Mutations in a minibinder against an Actinoplanes response regulator

The target is a response regulator from Actinoplanes, or possibly one domain of it.

Target sequence: MADILVAENVLDLQDVLRRLFQRARHEVRVTGNGTDTLEQALEQAPDLLVMNPALPEIDGLEVCRRLRADLRTRDVPILILSVHQYPAEKDAARQAGADEYLGKPFHPAELLSRARVLLARNTG

Starting binder sequence: SGRKVNLPAQTEDENGEPIYFIWELDLETGEPSPVKVESRGEPTEEDIERAKERAKEQFKEIIAVLQ

This is the structural model for those sequences.
């Protein structure tokens, strides 16, 4: 029931994430770089952004900062999905405006559960 | 056509040094094969095998949800 934007440059993982959220009955848009991610989010604010922080062109933390600076998108929930699990990376993501941080590899049920919590924040 | 996907992941060697992988996962068998391995250390064959077993378990859930 939600519009989820998935920003992931590894195409097979992008497809896995798209299928996962589509099976959970969401509408899914996919992008492979920071430029397209920013453009699509600003054109139509998604209900949730799931994003690799290491995107080509504009990196994902810069995407976070730009979305938070724009009134159209400042409240979009952002879940970072990353191979990097050190505290410094988690802190940088939070400072850039991310709401959640999940590691790769991930459990599908955990990803869906965290997404559901973020989606519920915006409706209530 | 083969039901194979490439998935990035991180684990650690026996000394706690990160090992970055791209795993080629066979969706029919659940068998992961390392197609890229990157580490600042020198991961042993035992480290790689341990990482493969962990990946195999983790990816079972992805396959089960998608099927």
């Amino acid at each position: 029931m939600a519009d989820i934007l998935v920003a992931e440059n590894v195409l097979d993982l992008q497809d896995v994430l798209r299928r996962l959220f589509q099976r959970a009955r969401h509408e899914v848009r996919v992008t492979g770089n920071g430029t397209d991610t920013l453009e699509q989010a600003l054109e139509q604010a998604p209900d949730l952004l799931v994003m690799n922080p290491a995107l080509p062109e504009i990196d994902g933390l810069e995407v976070c900062r730009r979305l938070r600076a724009d009134l159209r998108t400042r409240d979009v929930p952002i879940l970072i999905l990353s191979v990097h699990q050190y505290p410094a990376e988690k802190d940088a993501a939070r400072q850039a405006g991310a709401d959640e941080y999940l590691g790769k590899p991930f459990h599908p049920a955990e990803l869906l559960s965290r997404a559901r919590v973020l989606l519920a924040r915006n409706t209530g | 056509s083969g039901r194979k996907v490439n998935l990035p992941a991180q684990t650690e060697d026996e000394n706690g040094e990160p090992i970055y992988f791209i795993w080629e996962l066979d969706l029919e068998t659940g068998e992961p094969s390392p197609v890229k391995v990157e580490s600042r250390g020198e991961p042993t064959e035992e480290d790689i095998e341990r990482a493969k077993e962990r990946a195999k378990e983790q990816f079972k859930e992805i396959i089960a949800v998608l099927q």

All structures and effects on binding described here are computed, and none has been measured.

1. The first design mutates binder Leu66 to Met, in the binder's helix, where leucine rests against target Val16 and Arg19 and its backbone hydrogen-bonds to Arg23. Predicted affinity is essentially unchanged, and the starting design remains the incumbent, the best design so far. Methionine keeps the same packing, the backbone bond moves to Arg19, and binder Arg3 comes close to that like-charged residue. The site seems to accept either of these similarly sized hydrophobic side chains.

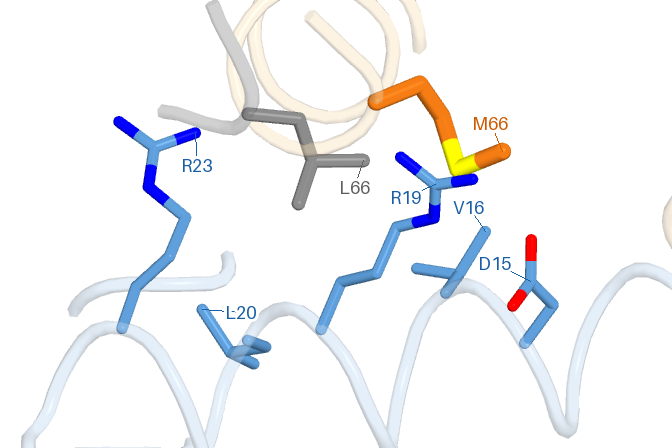
Leu66 to Met beside target Val16, Arg19 and Arg23, with the old side chain in gray, the new one in orange and the target's residues in blue. These views use one predicted model apiece and draw its polar contacts as dashes; the description keeps to bonds found in a majority of the models.

2. Binder Ala9, which lies against target Pro105 from the first strand, is mutated to Ile. The design ranks far worse than the incumbent and is discarded. The model finds no reliable placement for it on the target, so there are no new contacts to interpret. One possibility is that a bulky, branched side chain does not fit where a methyl group does.

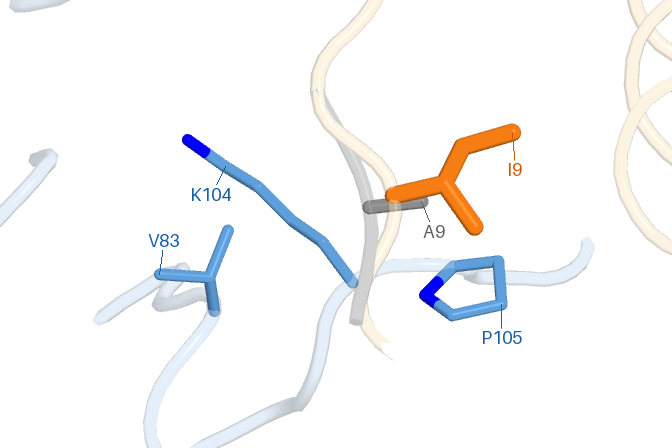
Ala9 to Ile, shown with target Val83, Lys104 and Pro105.

3. The neighboring binder residue, Pro8, sits against target Val10 and Leu13 and is mutated to Leu. By the model, this design is far less likely to bind, and it is dropped. Again no dependable arrangement of the complex emerges. Leucine is hydrophobic too, so the loss may reflect proline's compact shape or the restraint its ring places on the backbone.

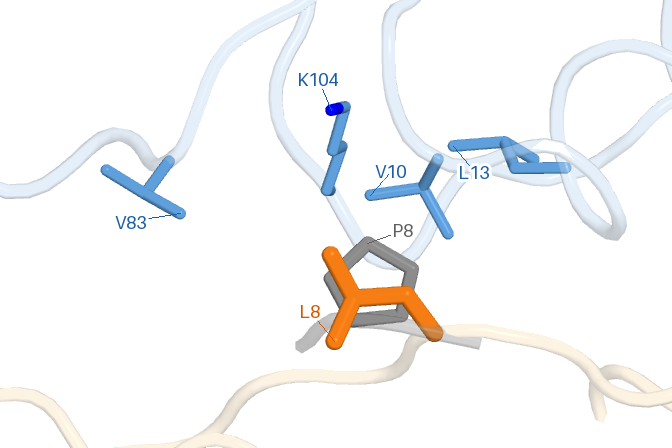
Pro8 to Leu among target Val10, Leu13, Val83 and Lys104.

4. The mutation Asn6 to Gly removes a first-strand side chain from a binder residue whose backbone hydrogen-bonds to target Asp12. Predicted affinity increases, and this design becomes the incumbent. The backbone bond survives, as it needs no side chain. Elsewhere, binder Arg54 meets target Pro105, while binder Gln58 loses its hydrogen bond to His107. Glycine may let the strand settle differently, but the contacts do not clearly explain the gain.

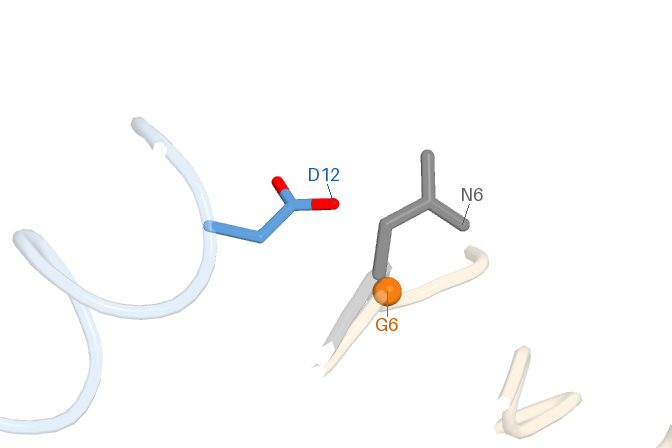
Asn6 to Gly next to target Asp12.

5. Binder Ala55, a helix residue with no lasting contact with the target, is mutated to Asp. The change is computed to be favorable and is carried forward. Aspartate lies against target Pro105, binder Gln58 regains its bond to His107, and the backbone of binder Gly16 bonds to Tyr86. Meanwhile binder Leu7 parts from Leu13, and binder Gln10 from Val83. Since the aspartate finds no charged partner, the benefit may come from a small adjustment in how the binder sits.

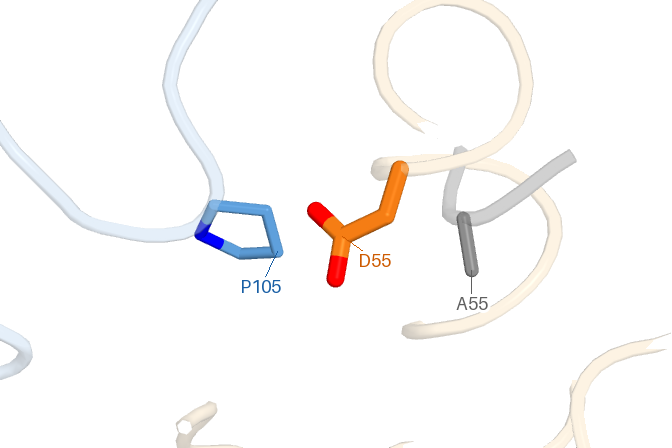
Asp replacing Ala55, shown with target Pro105.

6. One helical turn along, the design mutates binder Gln58 to Ile. The glutamine lies against target Pro105, Phe106 and His107 and hydrogen-bonds to the histidine. The result is expected to be a stronger binder and takes over as the incumbent. Isoleucine covers the same residues without the hydrogen bond; binder Pro8 also reaches Lys104, and binder Asp55 leaves Pro105. This ring-rich target loop probably suits a nonpolar partner better than an amide, which is costly to remove from water.

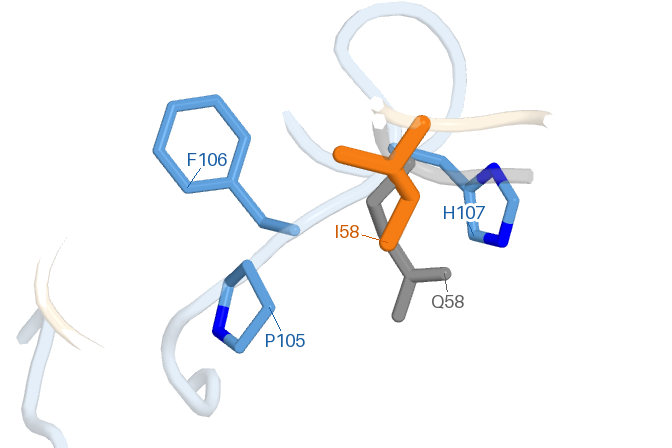
Gln58 to Ile facing target Pro105, Phe106 and His107.

7. This design combines the binder mutations Val5 to Tyr, Gly6 to Asn, Ile22 to Met and Glu61 to Gln. In the incumbent, Val5 touches target Asp12, the Gly6 backbone bonds to that residue, Ile22 in the second strand has no steady partner, and Glu61 bonds to His107 and rests on Pro108. The combination ranks better, and all four mutations are kept. Tyr5 extends across Asp12, Asp15 and Val16 and hydrogen-bonds to Asp15. The restored Asn6 keeps the backbone bond, and Met22 only grazes Val10. Gln61 stays on Pro108 but bonds to the Ala109 backbone instead of His107, and binder Leu7 returns to Leu13. The tyrosine's wider coverage is a plausible contributor, but no single mutation can be credited.

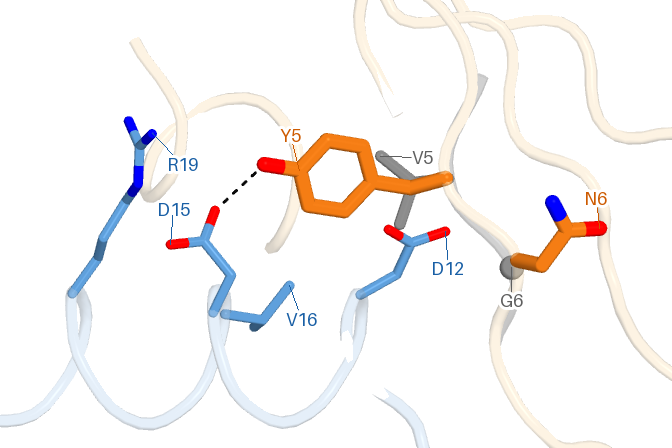
Val5 to Tyr and Gly6 to Asn beside target Asp12, Asp15, Val16 and Arg19.

8. Binder Asn6, still joined through its backbone to target Asp12, is mutated to Asp. The design ranks about level with the incumbent, which stays. The backbone bond persists although the new carboxylate lies near that of Asp12, and binder Leu66 loses its backbone bond to Arg19. With glycine, asparagine and aspartate all bonding to Asp12, this contact appears to depend little on the side chain.

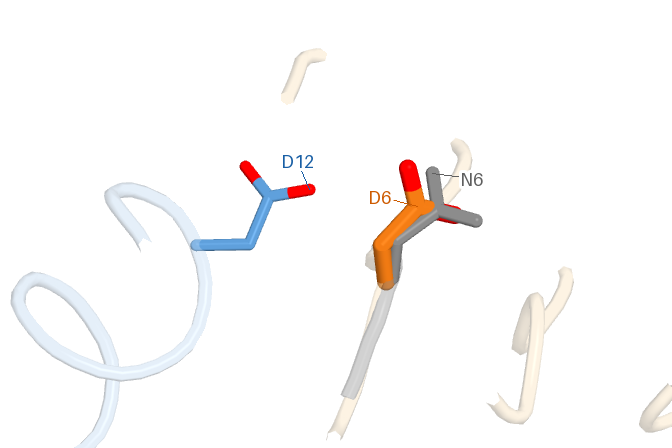
Asn6 to Asp next to target Asp12.

9. In the binder's second strand, Pro18 leans on target Tyr86 and is mutated to Trp. The mutation is computed to be roughly neutral and is not adopted. Tryptophan touches both Gln85 and Tyr86 and forms a backbone hydrogen bond to the latter, while binder Gln10 bonds to the Lys104 backbone. The added contact may lie too near the exposed edge of the interface to count for much.

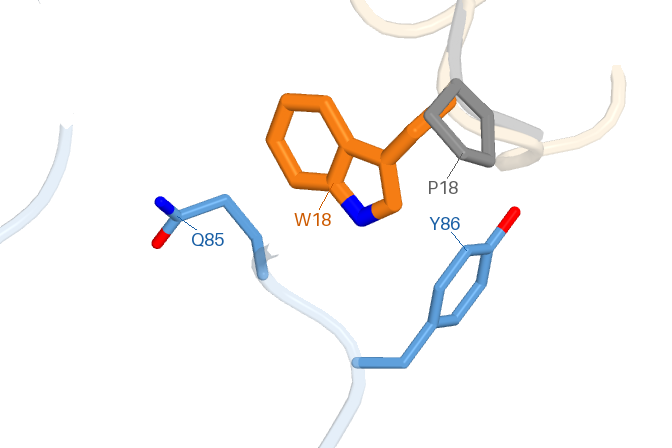
Pro18 to Trp beside target Gln85 and Tyr86.

10. The binder mutations Pro8 to Ala, Glu57 to Asn, Val65 to Ser and Leu66 to Met are made together. Pro8 contacts target Val10, Leu13 and Lys104, and Glu57 brushes His107. Val65 lies against Arg19, Leu20 and Pro108, and Leu66 against Val16 and Arg19. Predicted affinity decreases sharply, and the incumbent is retained. The binder shifts on the target: Ala8 only skims Val83 and Lys104, Asn57 has no steady contact, Ser65 keeps Pro108 and a backbone bond to Arg23, and Met66 keeps only Val16. Binder Ile58, Gln61 and Ile62 also lose contacts. Met66 alone was tolerated in the starting design, so lost hydrophobic packing at positions 8 and 65 is the likelier cause, although the effects cannot be separated.

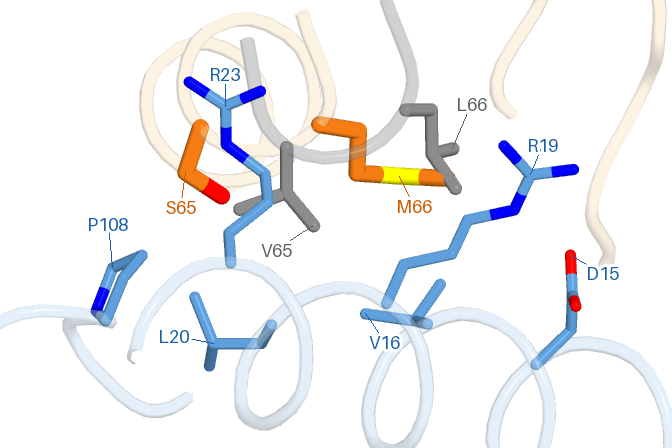
Val65 to Ser and Leu66 to Met among target Val16, Arg19, Leu20, Arg23 and Pro108.

11. Binder Pro8, seated against target Val10, Leu13 and Lys104, is mutated to Phe. This design is expected to be a much weaker binder and is set aside. Phenylalanine keeps Val10 and reaches Val83, but gives up Leu13 and Lys104. In the helix, binder Gln61 switches its bond from Ala109 to His107, and binder Val65 leaves Arg19. As with leucine, hydrophobic bulk seems a poor substitute for proline's shape and rigidity.

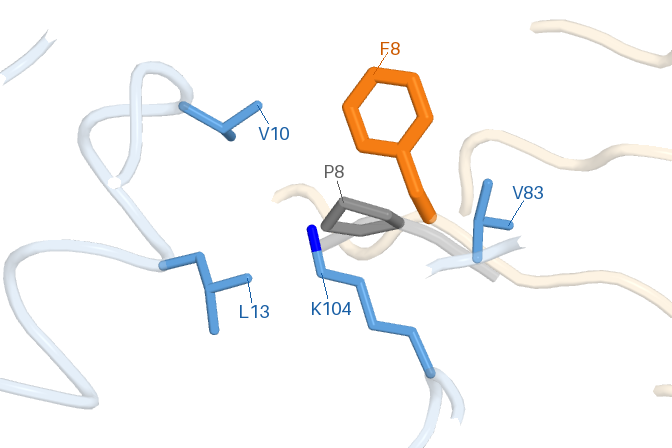
Pro8 to Phe among target Val10, Leu13, Val83 and Lys104.

12. The mutation Pro18 to Lys puts a flexible, charged side chain where the binder's proline meets target Tyr86. By the model, the design is about as likely to bind as the incumbent, which is kept. Lysine still lies against Tyr86 and, like tryptophan, adds a backbone hydrogen bond to it. That such different residues perform alike suggests a permissive position.

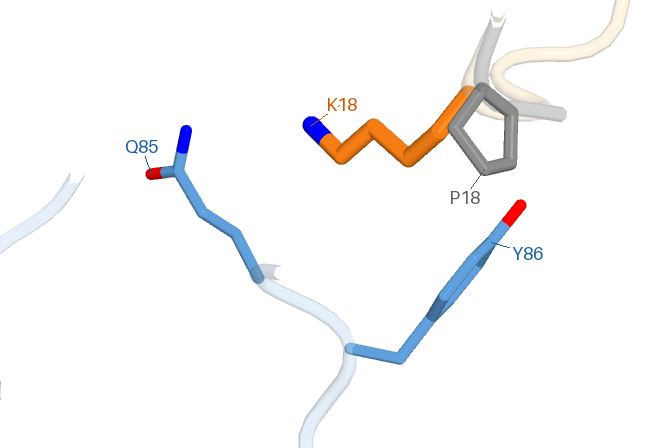
Pro18 to Lys beside target Gln85 and Tyr86.

13. The binder's C-terminal residue, Gln67, makes only glancing contact with target Arg23 and is mutated to Ile. Predicted affinity stays much the same, and the mutation is not carried forward. Isoleucine is just as marginal to Arg23, while binder Glu57 settles against His107. A hydrophobic side chain presumably gains little at a chain end with almost no target surface to cover.

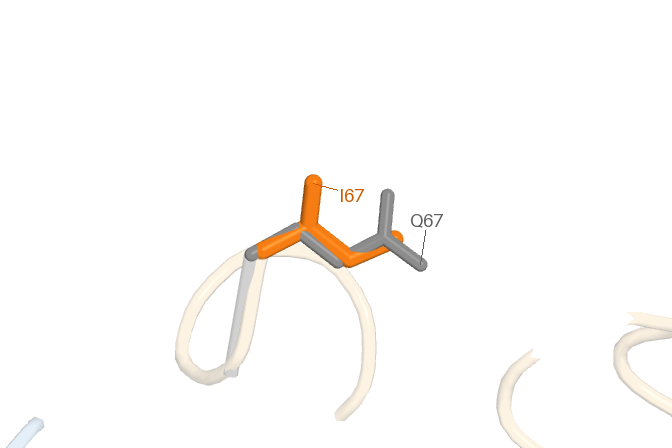
Gln67 to Ile, with no target residue close enough to be drawn.

14. Binder Arg54, a helix residue that now just brushes target Pro105, is mutated to Asn. The change is computed to be unfavorable and is rejected. Asparagine makes no steady contact, binder Gln61 moves against His107, and binder Leu66 loses its backbone bond to Arg19. That bond also disappears without penalty in design 8, so the contacts explain little. Asparagine's lower helix propensity or the loss of positive charge may contribute.

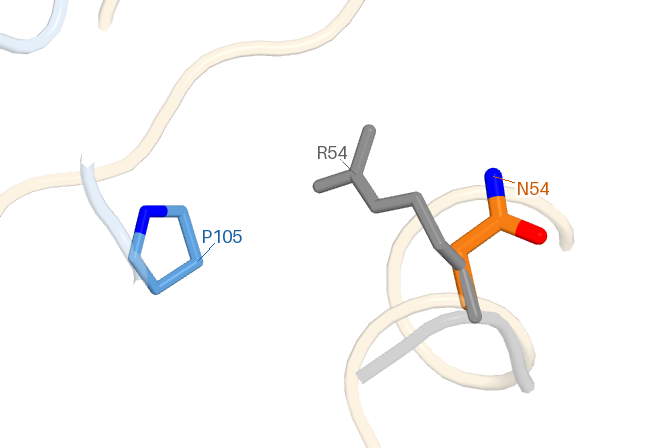
Arg54 to Asn near target Pro105.

15. Binder Leu7, which lies against target Asp12 and Leu13, is mutated to Met. The design ranks worse, so the incumbent stands. Methionine holds no steady contact with the target, and the backbone bond from binder Leu66 to Arg19 is again absent. Leucine's branched shape probably fits this part of the target helix better than a slender, flexible chain.

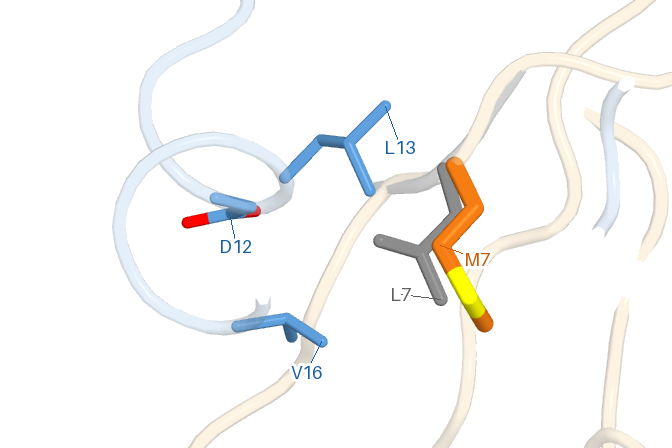
Leu7 to Met beside target Asp12, Leu13 and Val16.

16. This design joins the binder mutations Pro8 to Gly, Ala9 to Ser, Arg54 to Lys and Glu57 to Arg. Pro8 rests on target Val10, Leu13 and Lys104; the others lightly touch the target, Ala9 at Val83 and Pro105, Arg54 at Pro105 and Glu57 at His107. Predicted affinity decreases greatly, and none of the mutations is kept. Gly8 loses Val10 and Leu13 and merely grazes Val83, Lys104 and Pro105. Ser9 lies against Pro105, while Lys54 and Arg57 have no steady contacts. Binder Ile58 leaves Phe106, and the Gln61 bond moves from Ala109 to His107. Loss of the proline is the leading suspect, given the other designs that replace it, but it is not isolated here.

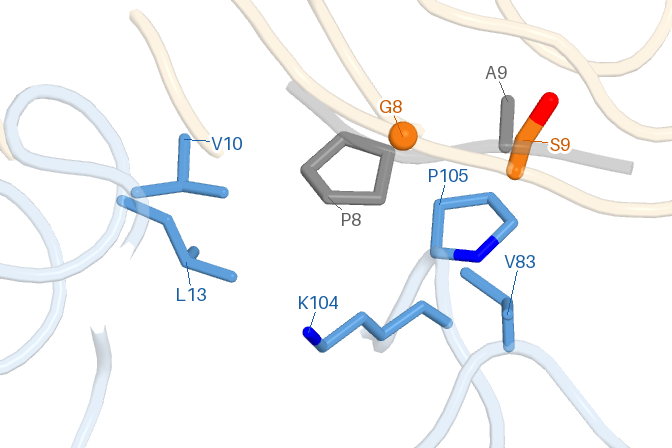
Pro8 to Gly and Ala9 to Ser among target Val10, Leu13, Val83, Lys104 and Pro105.

The best design overall is design 7, which ranks far better than the start and has a confidently predicted interface. Its net mutations are Val5 to Tyr, Ile22 to Met, Ala55 to Asp, Gln58 to Ile and Glu61 to Gln.

Final binder sequence: SGRKYNLPAQTEDENGEPIYFMWELDLETGEPSPVKVESRGEPTEEDIERAKERDKEIFKQIIAVLQ

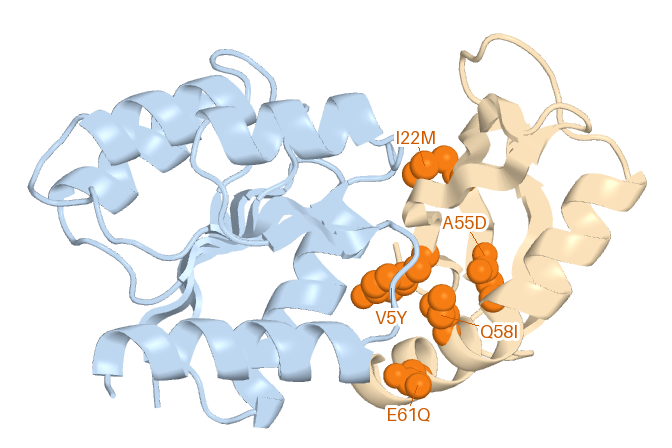
The whole final complex, with the target in pale blue, the binder in pale orange and the side chains that differ from the start as orange spheres.

Against the target surface around Val10, Asp12 and Leu13, the predictions favor a closely fitted binder strand, with leucine at position 7, proline at 8 and a backbone hydrogen bond from position 6 to Asp12. Tyrosine at 5 extends this contact to Asp15 and Val16, although its benefit is seen only in combination.

From the binder's helix, they favor isoleucine over glutamine at 58, facing target Pro105, Phe106 and His107. The best design adds hydrophobic Ile62, Val65 and Leu66 across target Val16, Arg19, Leu20 and Pro108, with backbone bonds to Arg19 and Arg23 and a bond from Gln61 to Ala109. Arginine at 54 and aspartate at 55 are also preferred over the alternatives tried, for less clear reasons. The second strand meets target Val83 and His84 through Tyr20, and Tyr86 through Gly16 and Pro18. Positions 6, 18 and 67 tolerate the substitutions tried.

The predictions argue most strongly against replacing Pro8 or placing a bulky residue such as isoleucine at 9. They also disfavor methionine at 7 and asparagine at 54, and, less certainly, a small polar residue at 65.